# Nanobody design against a Thiomicrorhabdus gamma-glutamylcyclotransferase family protein

The target is a gamma-glutamylcyclotransferase family protein from unclassified Thiomicrorhabdus, possibly just one domain of it.

Target sequence: MNLFTYGSLMFPEVWQRVVRGNYASRKAYVSGMRRFAVKDELYPAVVEGKVEDRVDGVLYGGLNESDLMLLDVFEGDQYVRQTVTVTLEGGETTQAEVYVFKAQFRNLLEDRDWDAGQFGLQYLQEFIQREKDNFDLSRID

Starting nanobody, numbered sequentially along the chain: EVQLVESGGGVVQPGGSLRLSCVASRITFEGRTVAWYRQTPGNQRDWLATILEGDRTVYADSVKGRFTVSRDNAKNTVYLQMNSLRPEDTALYYCRDKGGNYWGQGTLVTVSS

In silico complex, binder last:
Amino acid sequence: MNLFTYGSLMFPEVWQRVVRGNYASRKAYVSGMRRFAVKDELYPAVVEGKVEDRVDGVLYGGLNESDLMLLDVFEGDQYVRQTVTVTLEGGETTQAEVYVFKAQFRNLLEDRDWDAGQFGLQYLQEFIQREKDNFDLSRID
Amino acid sequence: EVQLVESGGGVVQPGGSLRLSCVASRITFEGRTVAWYRQTPGNQRDWLATILEGDRTVYADSVKGRFTVSRDNAKNTVYLQMNSLRPEDTALYYCRDKGGNYWGQGTLVTVSS
Repeated sequence: MNLFTYGSLMFPEVWQRVVRGNYASRKAYVSGMRRFAVKDELYPAVVEGKVEDRVDGVLYGGLNESDLMLLDVFEGDQYVRQTVTVTLEGGETTQAEVYVFKAQFRNLLEDRDWDAGQFGLQYLQEFIQREKDNFDLSRID
Repeated sequence: EVQLVESGGGVVQPGGSLRLSCVASRITFEGRTVAWYRQTPGNQRDWLATILEGDRTVYADSVKGRFTVSRDNAKNTVYLQMNSLRPEDTALYYCRDKGGNYWGQGTLVTVSS
């Protein structure tokens, strides 16, 4: 199963703390969705948007069911998986799962995009520390 | 205020069983992600088991096959059934509601001959 990521899971430092397997990754985007920062959090969320809206991210391929369950545990109650069509570099499309923010939590979204570059440069280590219990929750050792 | 209260801990011999309960007040557990952890003095908390929406369950390798997490929505309670207990299972056991990041105070389990 393929997973399209658009937030903290795009970063190997986060991904490797959640899943046990090794998966190929490729740059991709999804149309018809918008990404927002989440109030008082370092992570983002996506919701359905206009047809012209686009979210850039990373596609991981061939996830086994066990790792998908660990990802479900990591993402928790605010998100639900949906199947979407993603577009790869070169224009090829494929189906993938994406974690979409539940409608009941939309009041937690700020009216601004989440800045992936800033996250990677400035907030990645703080995010890992804040989410320490969530990584421990998802570890198998 | 939201409270999680664990109970059911105690002293048990190796090979024995205990069932822990985590009762929530001021939130409804149905549909929420609730997890069990344990901790010994001077160590990190160890994740044990999680129950998700739709009562899907995930277990740490160290307890898989011995521990079972379940939920009773009518009692607003999550359980941890612990079988085939070993001395290394001796710890303070906590439940956690992930969405609200609420923790209980813990219940002590001692496995000793």

All structures and binding outcomes here are computed predictions, not measurements.

## Step 1: G99S

The binder's Gly99, in CDR3, only brushes the target's Asp77. If the binder takes on G99S, its engagement with the target will likely be impaired. No reliable binding arrangement emerges, so the contacts cannot explain the loss. The starting design remains the baseline.

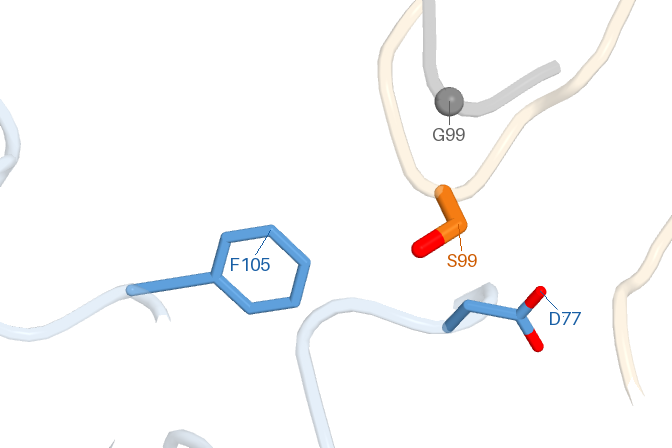
G99S near the target's Asp77 and Phe105, with the old side chain in gray, the new one in orange and target residues in blue. The close-ups each come from a single predicted structure, whose polar contacts are dashed; the text goes by what most predictions agree on, which may be fewer bonds.

## Step 2: T33Q

The binder's Thr33, in CDR1, grazes the target's Gly76 and Asp77. The thing to know about T33Q is that it greatly strengthens the predicted interaction. Gln33 hydrogen-bonds to the backbone of the target's Asp72, lies against Val73, Gly76 and Asp77, and uses its own backbone to bond with Asp77. Its longer, neutral amide probably reaches backbone at the end of the target helix that threonine cannot. T33Q joins the baseline.

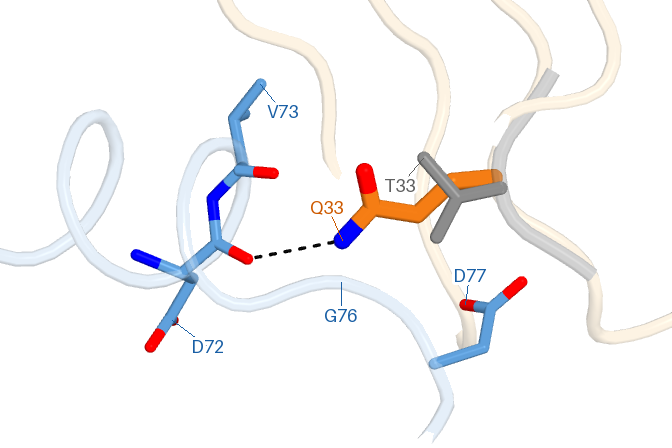
T33Q beside the target's Asp72, Val73, Gly76 and Asp77.

## Step 3: Q33I

This swap puts isoleucine in place of the binder's Gln33, which bonds to the target's Asp72 and Asp77. The model suggests that Q33I leaves affinity far lower than before. The complex cannot be placed with confidence. A branched hydrocarbon side chain has no way to bond to the target's backbone, which may account for the drop. Gln33 stays.

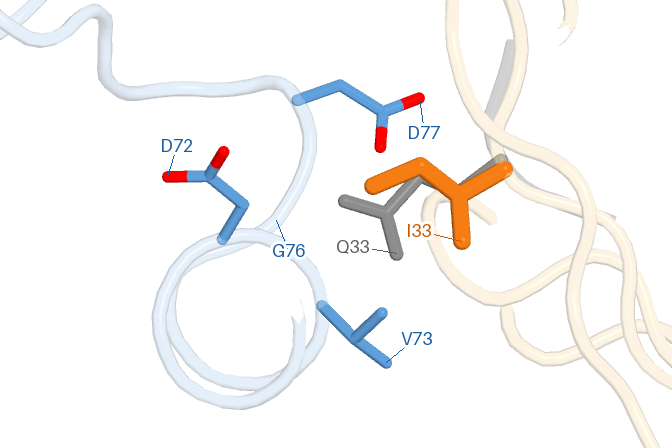
Q33I with the target's Asp72, Val73, Gly76 and Asp77.

## Step 4: R96Q

The binder's Arg96, in CDR3, hydrogen-bonds to the target's Asn134. With R96Q, engagement will likely be severely impaired. Gln96 finds no lasting partner. The binder's Lys98 also loses its bond to the target's Phe74 backbone, and the binder's Trp103 leaves the target's Asp133. Arginine's reach and charge appear to steady the surrounding interface, and the baseline keeps it.

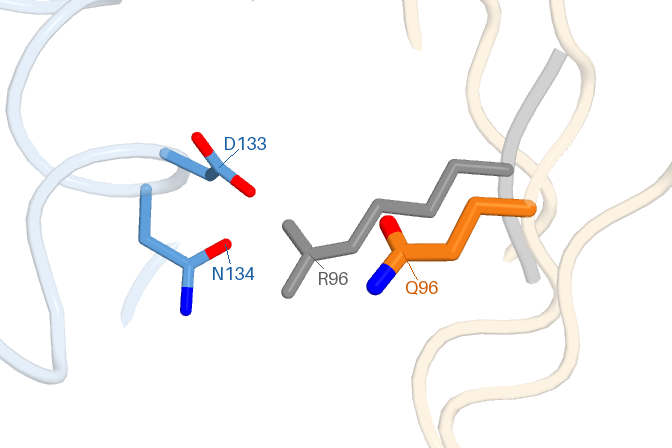
R96Q near the target's Asp133 and Asn134.

## Step 5: R56S

In CDR2, the binder's Arg56 forms a salt bridge with the target's Asp72 and rests against Met69, though it also lies near the like-charged Arg81. R56S is predicted to weaken the interaction sharply. No dependable complex results. The salt bridge and packing, both beyond a short serine, seem to outweigh any repulsion. The swap is dropped.

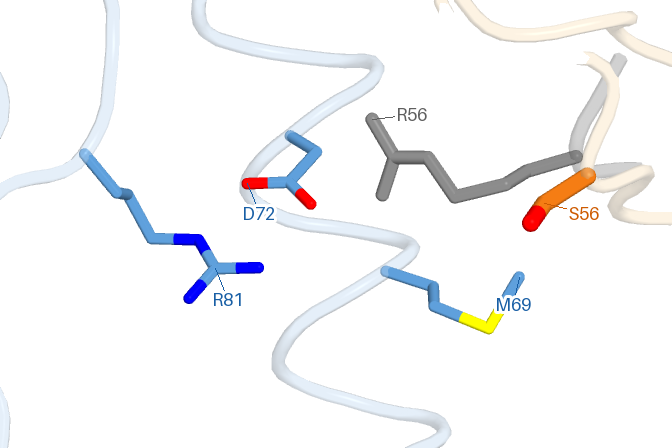
R56S with the target's Met69, Asp72 and Arg81.

## Step 6: G99Y

Here tyrosine replaces the binder's Gly99, which still has only a faint contact with the target's Asp77. The model suggests that G99Y leaves affinity about where it was. The ring lies against the target's Asp77, Gln78 and Phe105. There is evidently room for a side chain, but these added contacts bring no clear gain. Gly99 remains for this round.

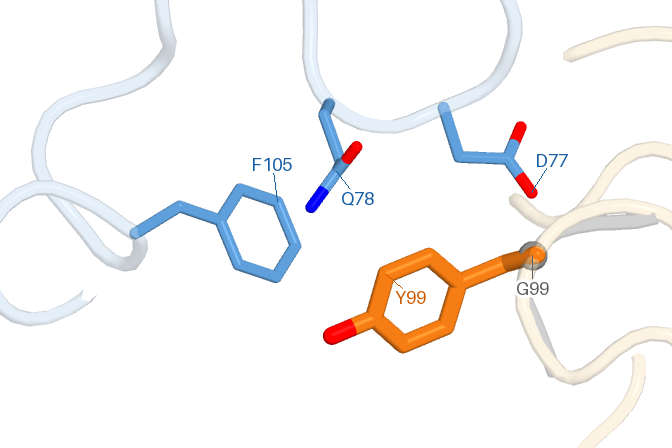
G99Y beside the target's Asp77, Gln78 and Phe105.

## Step 7: Q33R

Arginine replaces the binder's Gln33, which bonds to the target's Asp72 and Asp77 and touches Val73 and Gly76. If the binder takes on Q33R, its engagement will likely be badly impaired. The model finds no convincing arrangement. Although the patch is acidic, arginine may be too long to fit where glutamine meets the backbone. The baseline is unchanged.

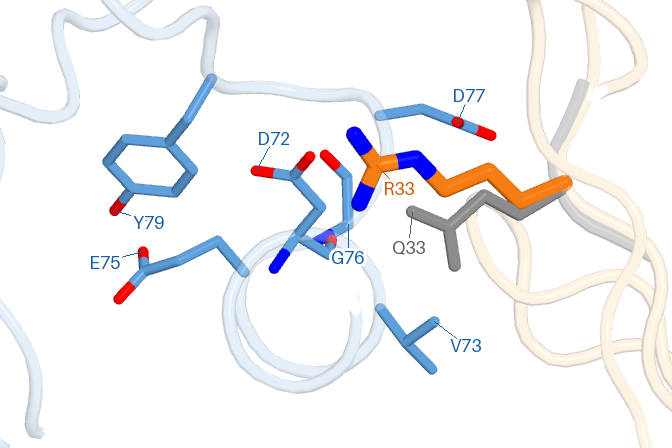
Q33R laid onto the earlier design's pose, near the target's Asp72, Val73, Glu75, Gly76, Asp77 and Tyr79.

## Step 8: K98M

The binder's Lys98, in CDR3, hydrogen-bonds to the backbone of the target's Val73 and Phe74 and touches Gly76. The thing to know about K98M is that it greatly weakens the computed interaction. The binder's placement becomes uncertain. Methionine keeps much of lysine's length but lacks its charged hydrogen-bond donor, which probably suits the exposed carbonyls at the end of this helix. The swap is rejected.

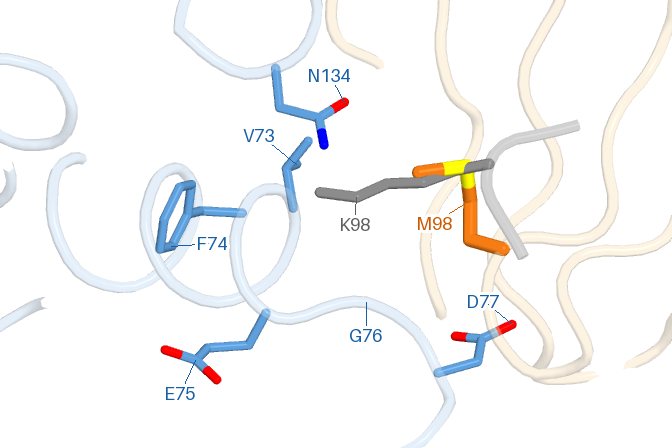
K98M near the target's Val73 to Asp77 stretch and Asn134.

## Step 9: K98R

The same binder lysine, bonded to the target's Val73 and Phe74 backbone, now becomes arginine. The model suggests that K98R leaves affinity far higher than before. Arg98 keeps the Phe74 bond and the Gly76 contact, though not the Val73 bond.

The wider interface shifts too. The binder's Gln44 meets the target's Lys132, and the binder's Gly99 backbone bonds to the target's Asp77. The binder's Trp47 trades the target's Leu137 for Val73, while the binder's Leu52 leaves the target's Asp72. Arginine's broader charged group may seat the whole binder better, although no single contact explains the gain. K98R enters the baseline.

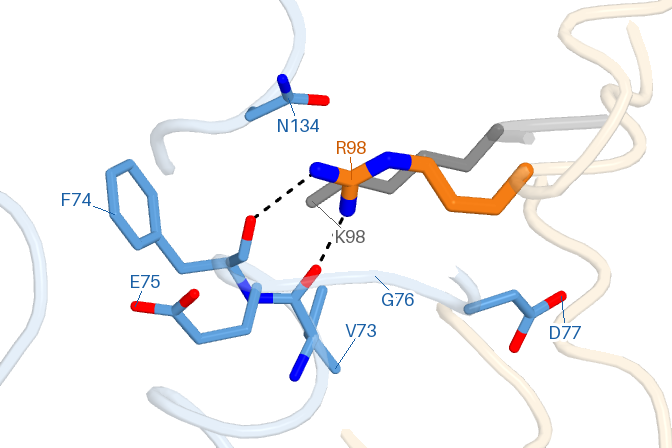
K98R near the target's Val73 to Asp77 stretch and Asn134.

## Step 10: Q33K

Lysine replaces the binder's Gln33, still bonded to the target's Asp72 and Asp77. With Q33K, engagement will likely be heavily impaired. The binder adopts a different pose, in which Lys33 bonds to the target's Asp133 backbone and to Asn134. Lysine apparently cannot fill glutamine's role, and its new bonds do not compensate. Gln33 is retained.

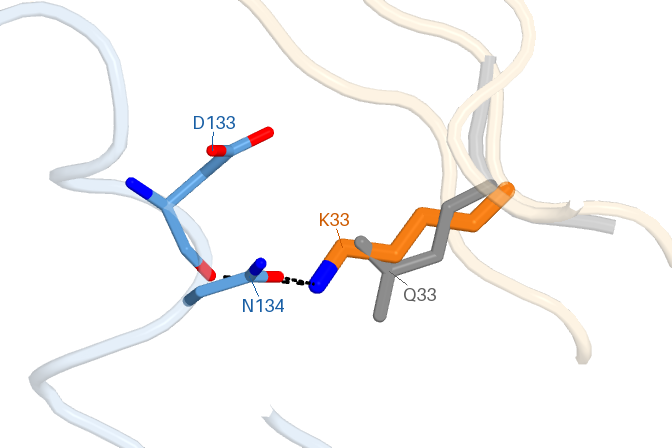
Q33K near the target's Asp133 and Asn134, with the old binder laid onto the new pose.

## Step 11: G99L

The binder's Gly99 now bonds through its backbone to the target's Asp77, and this swap makes it leucine. G99L is predicted to strengthen the interaction. Leu99 gives up that bond and nestles against the target's Asp77, Gln78 and Phe105. A medium-sized nonpolar side chain may fit this loop surface better than small, polar serine or bulky tyrosine, though both of those were tried before K98R. G99L is carried forward.

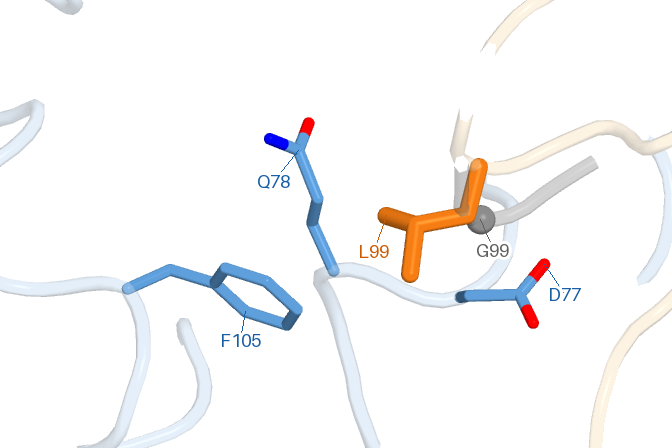
G99L beside the target's Asp77, Gln78 and Phe105.

## Step 12: Q33R

With Arg98 and Leu99 in the binder, arginine again replaces Gln33, the partner of the target's Asp72, Gly76 and Asp77. The model suggests that Q33R leaves affinity much lower than before. Once more there is no trustworthy pose, which points to a poor local fit that the CDR3 swaps do not relieve. The baseline holds.

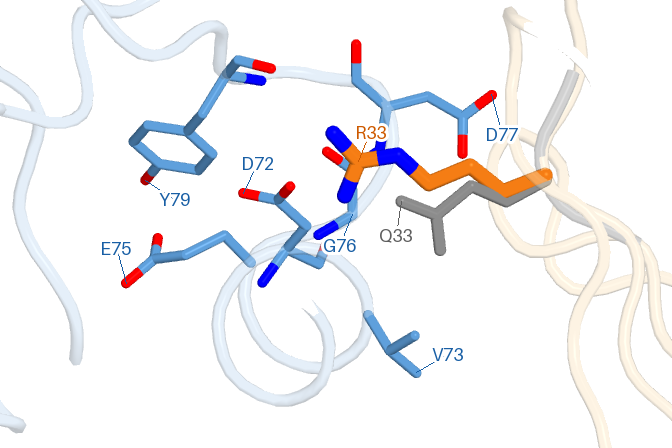
Q33R superposed on the earlier design's pose, with the target's Asp72, Val73, Glu75, Gly76, Asp77 and Tyr79.

## Step 13: T50I

The binder's Thr50, in CDR2, sits against the target's Val73. If the binder takes on T50I, its engagement will likely be greatly impaired. Ile50 still touches Val73, and the binder's Trp47 regains the target's Leu137. However, the binder's Tyr37, Val58 and Arg98 lose their packing against the target's Asp133, Leu70 and Gly76, respectively. The extra bulk may wedge the surfaces apart, even though isoleucine is a natural partner for valine. Thr50 stays.

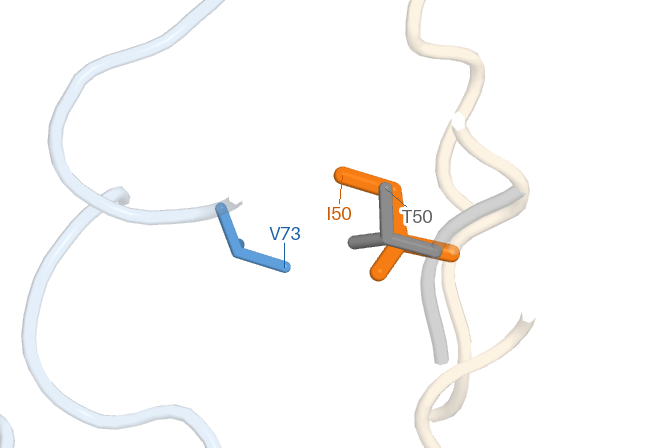
T50I next to the target's Val73.

## Step 14: E30S

The binder's Glu30, in CDR1, has no persistent contact with the target. E30S is expected to leave the interaction essentially alone. Ser30 makes no stable contact either, so the position probably lies outside the interface. The swap is not adopted.

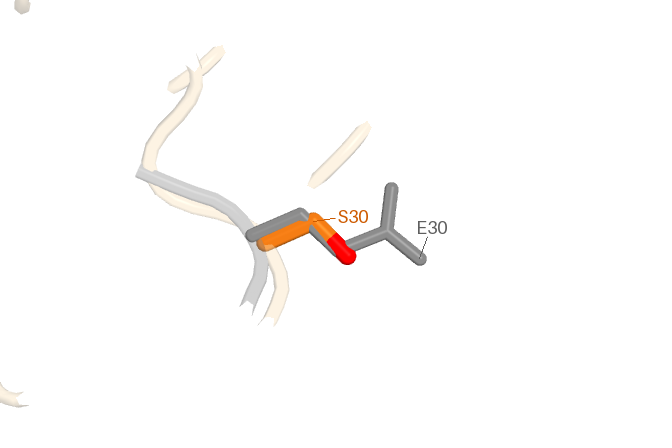
E30S, with no target residue close enough to be drawn.

## Step 15: R96Y

Tyrosine replaces the binder's Arg96, the hydrogen-bond partner of the target's Asn134. The model suggests that R96Y leaves affinity lower than before. Tyr96 holds no consistent contact, and the binder's Arg98 stops resting against Asn134. As with glutamine, the loss spreads to a neighbor, suggesting that Arg96 supports more than its own bond. It remains in the baseline.

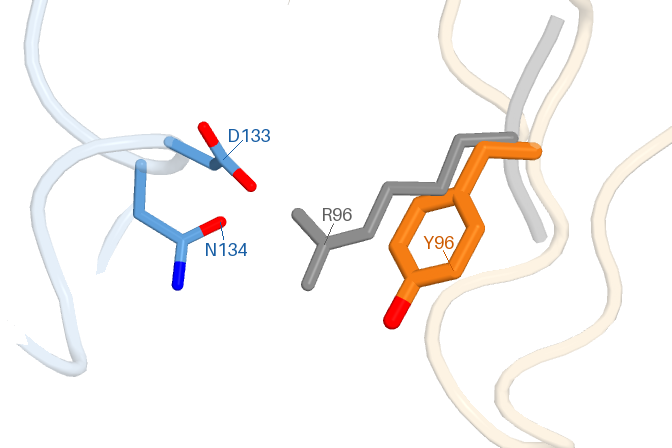
R96Y near the target's Asp133 and Asn134.

## Step 16: T57V

The binder's Thr57, in CDR2, just skims the target's Met69. With T57V, engagement will likely be preserved. Val57 has the same marginal contact, and the binder's Leu52 slips off the target's Val73 at no clear cost. The two side chains are similar in shape, and the hydroxyl seems unimportant here. The baseline keeps threonine.

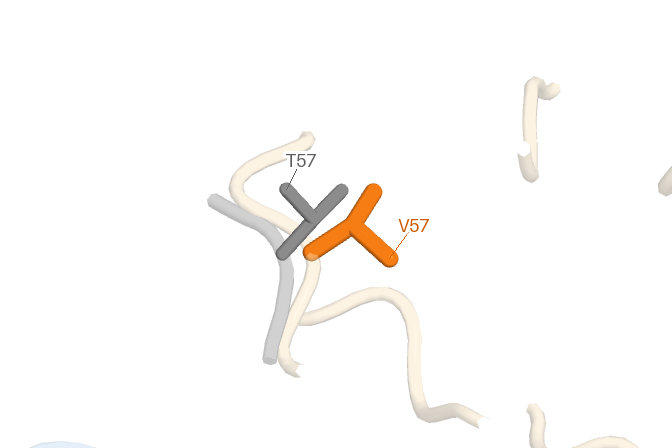
T57V, with no target residue near enough to appear.

## Step 17: L99W

The binder's Leu99 lies against the target's Asp77, Gln78 and Phe105. The thing to know about L99W is that it weakens the predicted interaction. Trp99 touches the target's Asp77, Gln104 and Phe105 and makes a backbone bond to Asp77, but loses Gln78. Together with the tyrosine result, this suggests that large rings fit the site less well than leucine. Leu99 stays.

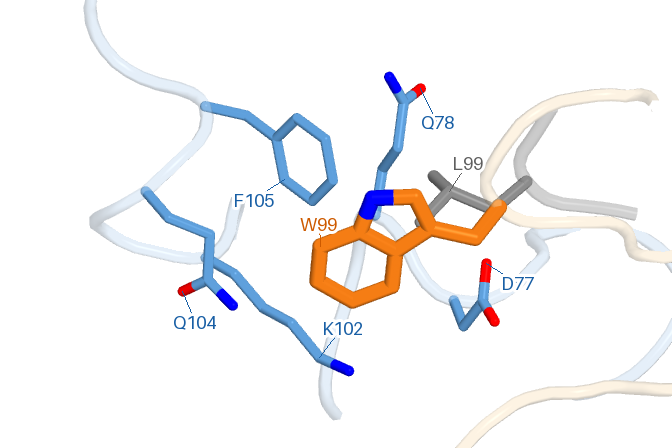
L99W among the target's Asp77, Gln78, Lys102, Gln104 and Phe105.

## Step 18: E53D

The binder's Glu53, in CDR2, forms a salt bridge with the target's Lys102 in the starting design but only grazes it in the baseline. The model suggests that E53D leaves affinity roughly where it was. The shorter Asp53 keeps no regular contact, so the pairing probably contributes little by now. The swap is not kept.

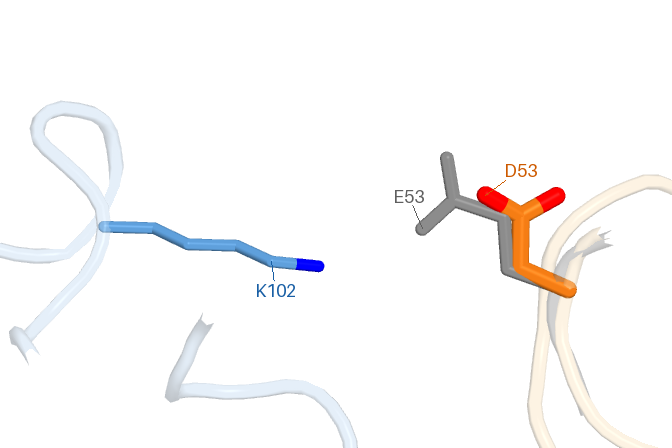
E53D near the target's Lys102.

## The resulting design

The best design carries T33Q, K98R and G99L. It is predicted to bind far better than the start, and its interface is modelled with confidence.

Final sequence: EVQLVESGGGVVQPGGSLRLSCVASRITFEGRQVAWYRQTPGNQRDWLATILEGDRTVYADSVKGRFTVSRDNAKNTVYLQMNSLRPEDTALYYCRDRLGNYWGQGTLVTVSS

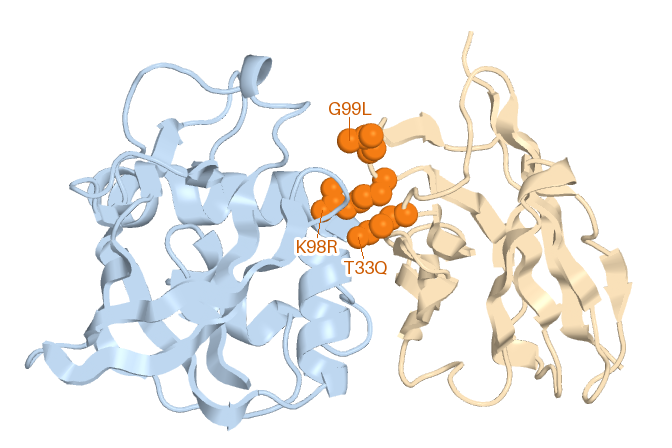
The whole final complex, with the target in pale blue, the binder in pale orange and the side chains that differ from the start as orange spheres.

## What this target wants from a binder

The predictions favor hydrogen bonds to the target's backbone where the Met69 to Glu75 helix runs into a loop. Binder position 33 does best with glutamine's neutral amide, which reaches the target's Asp72. Position 98 does best with a positively charged donor for the target's Phe74, and arginine outperforms lysine. Arginine is also favored at binder position 56, opposite the target's Asp72, and at 96, opposite Asn134.

For packing, the predictions favor modest size: leucine at binder position 99 against the target's Asp77, Gln78 and Phe105, and threonine at 50 against Val73.

Other modelled contacts go untested by any swap. The binder's Trp47, Leu52 and Val58 cover the helix around the target's Val73. The binder's framework residues Tyr37, Arg45 and Trp103 surround the target's Asp133, and the binder's Asp61 pairs with the target's Arg20. Binder positions 30, 53 and 57 tolerate the swaps tried but offer no predicted gain.

The predictions argue against isoleucine or a positive charge at binder position 33, despite the acidic surroundings, and against removing the charge at 56, 96 or 98. They also disfavor extra bulk at 50, and serine or tryptophan at 99.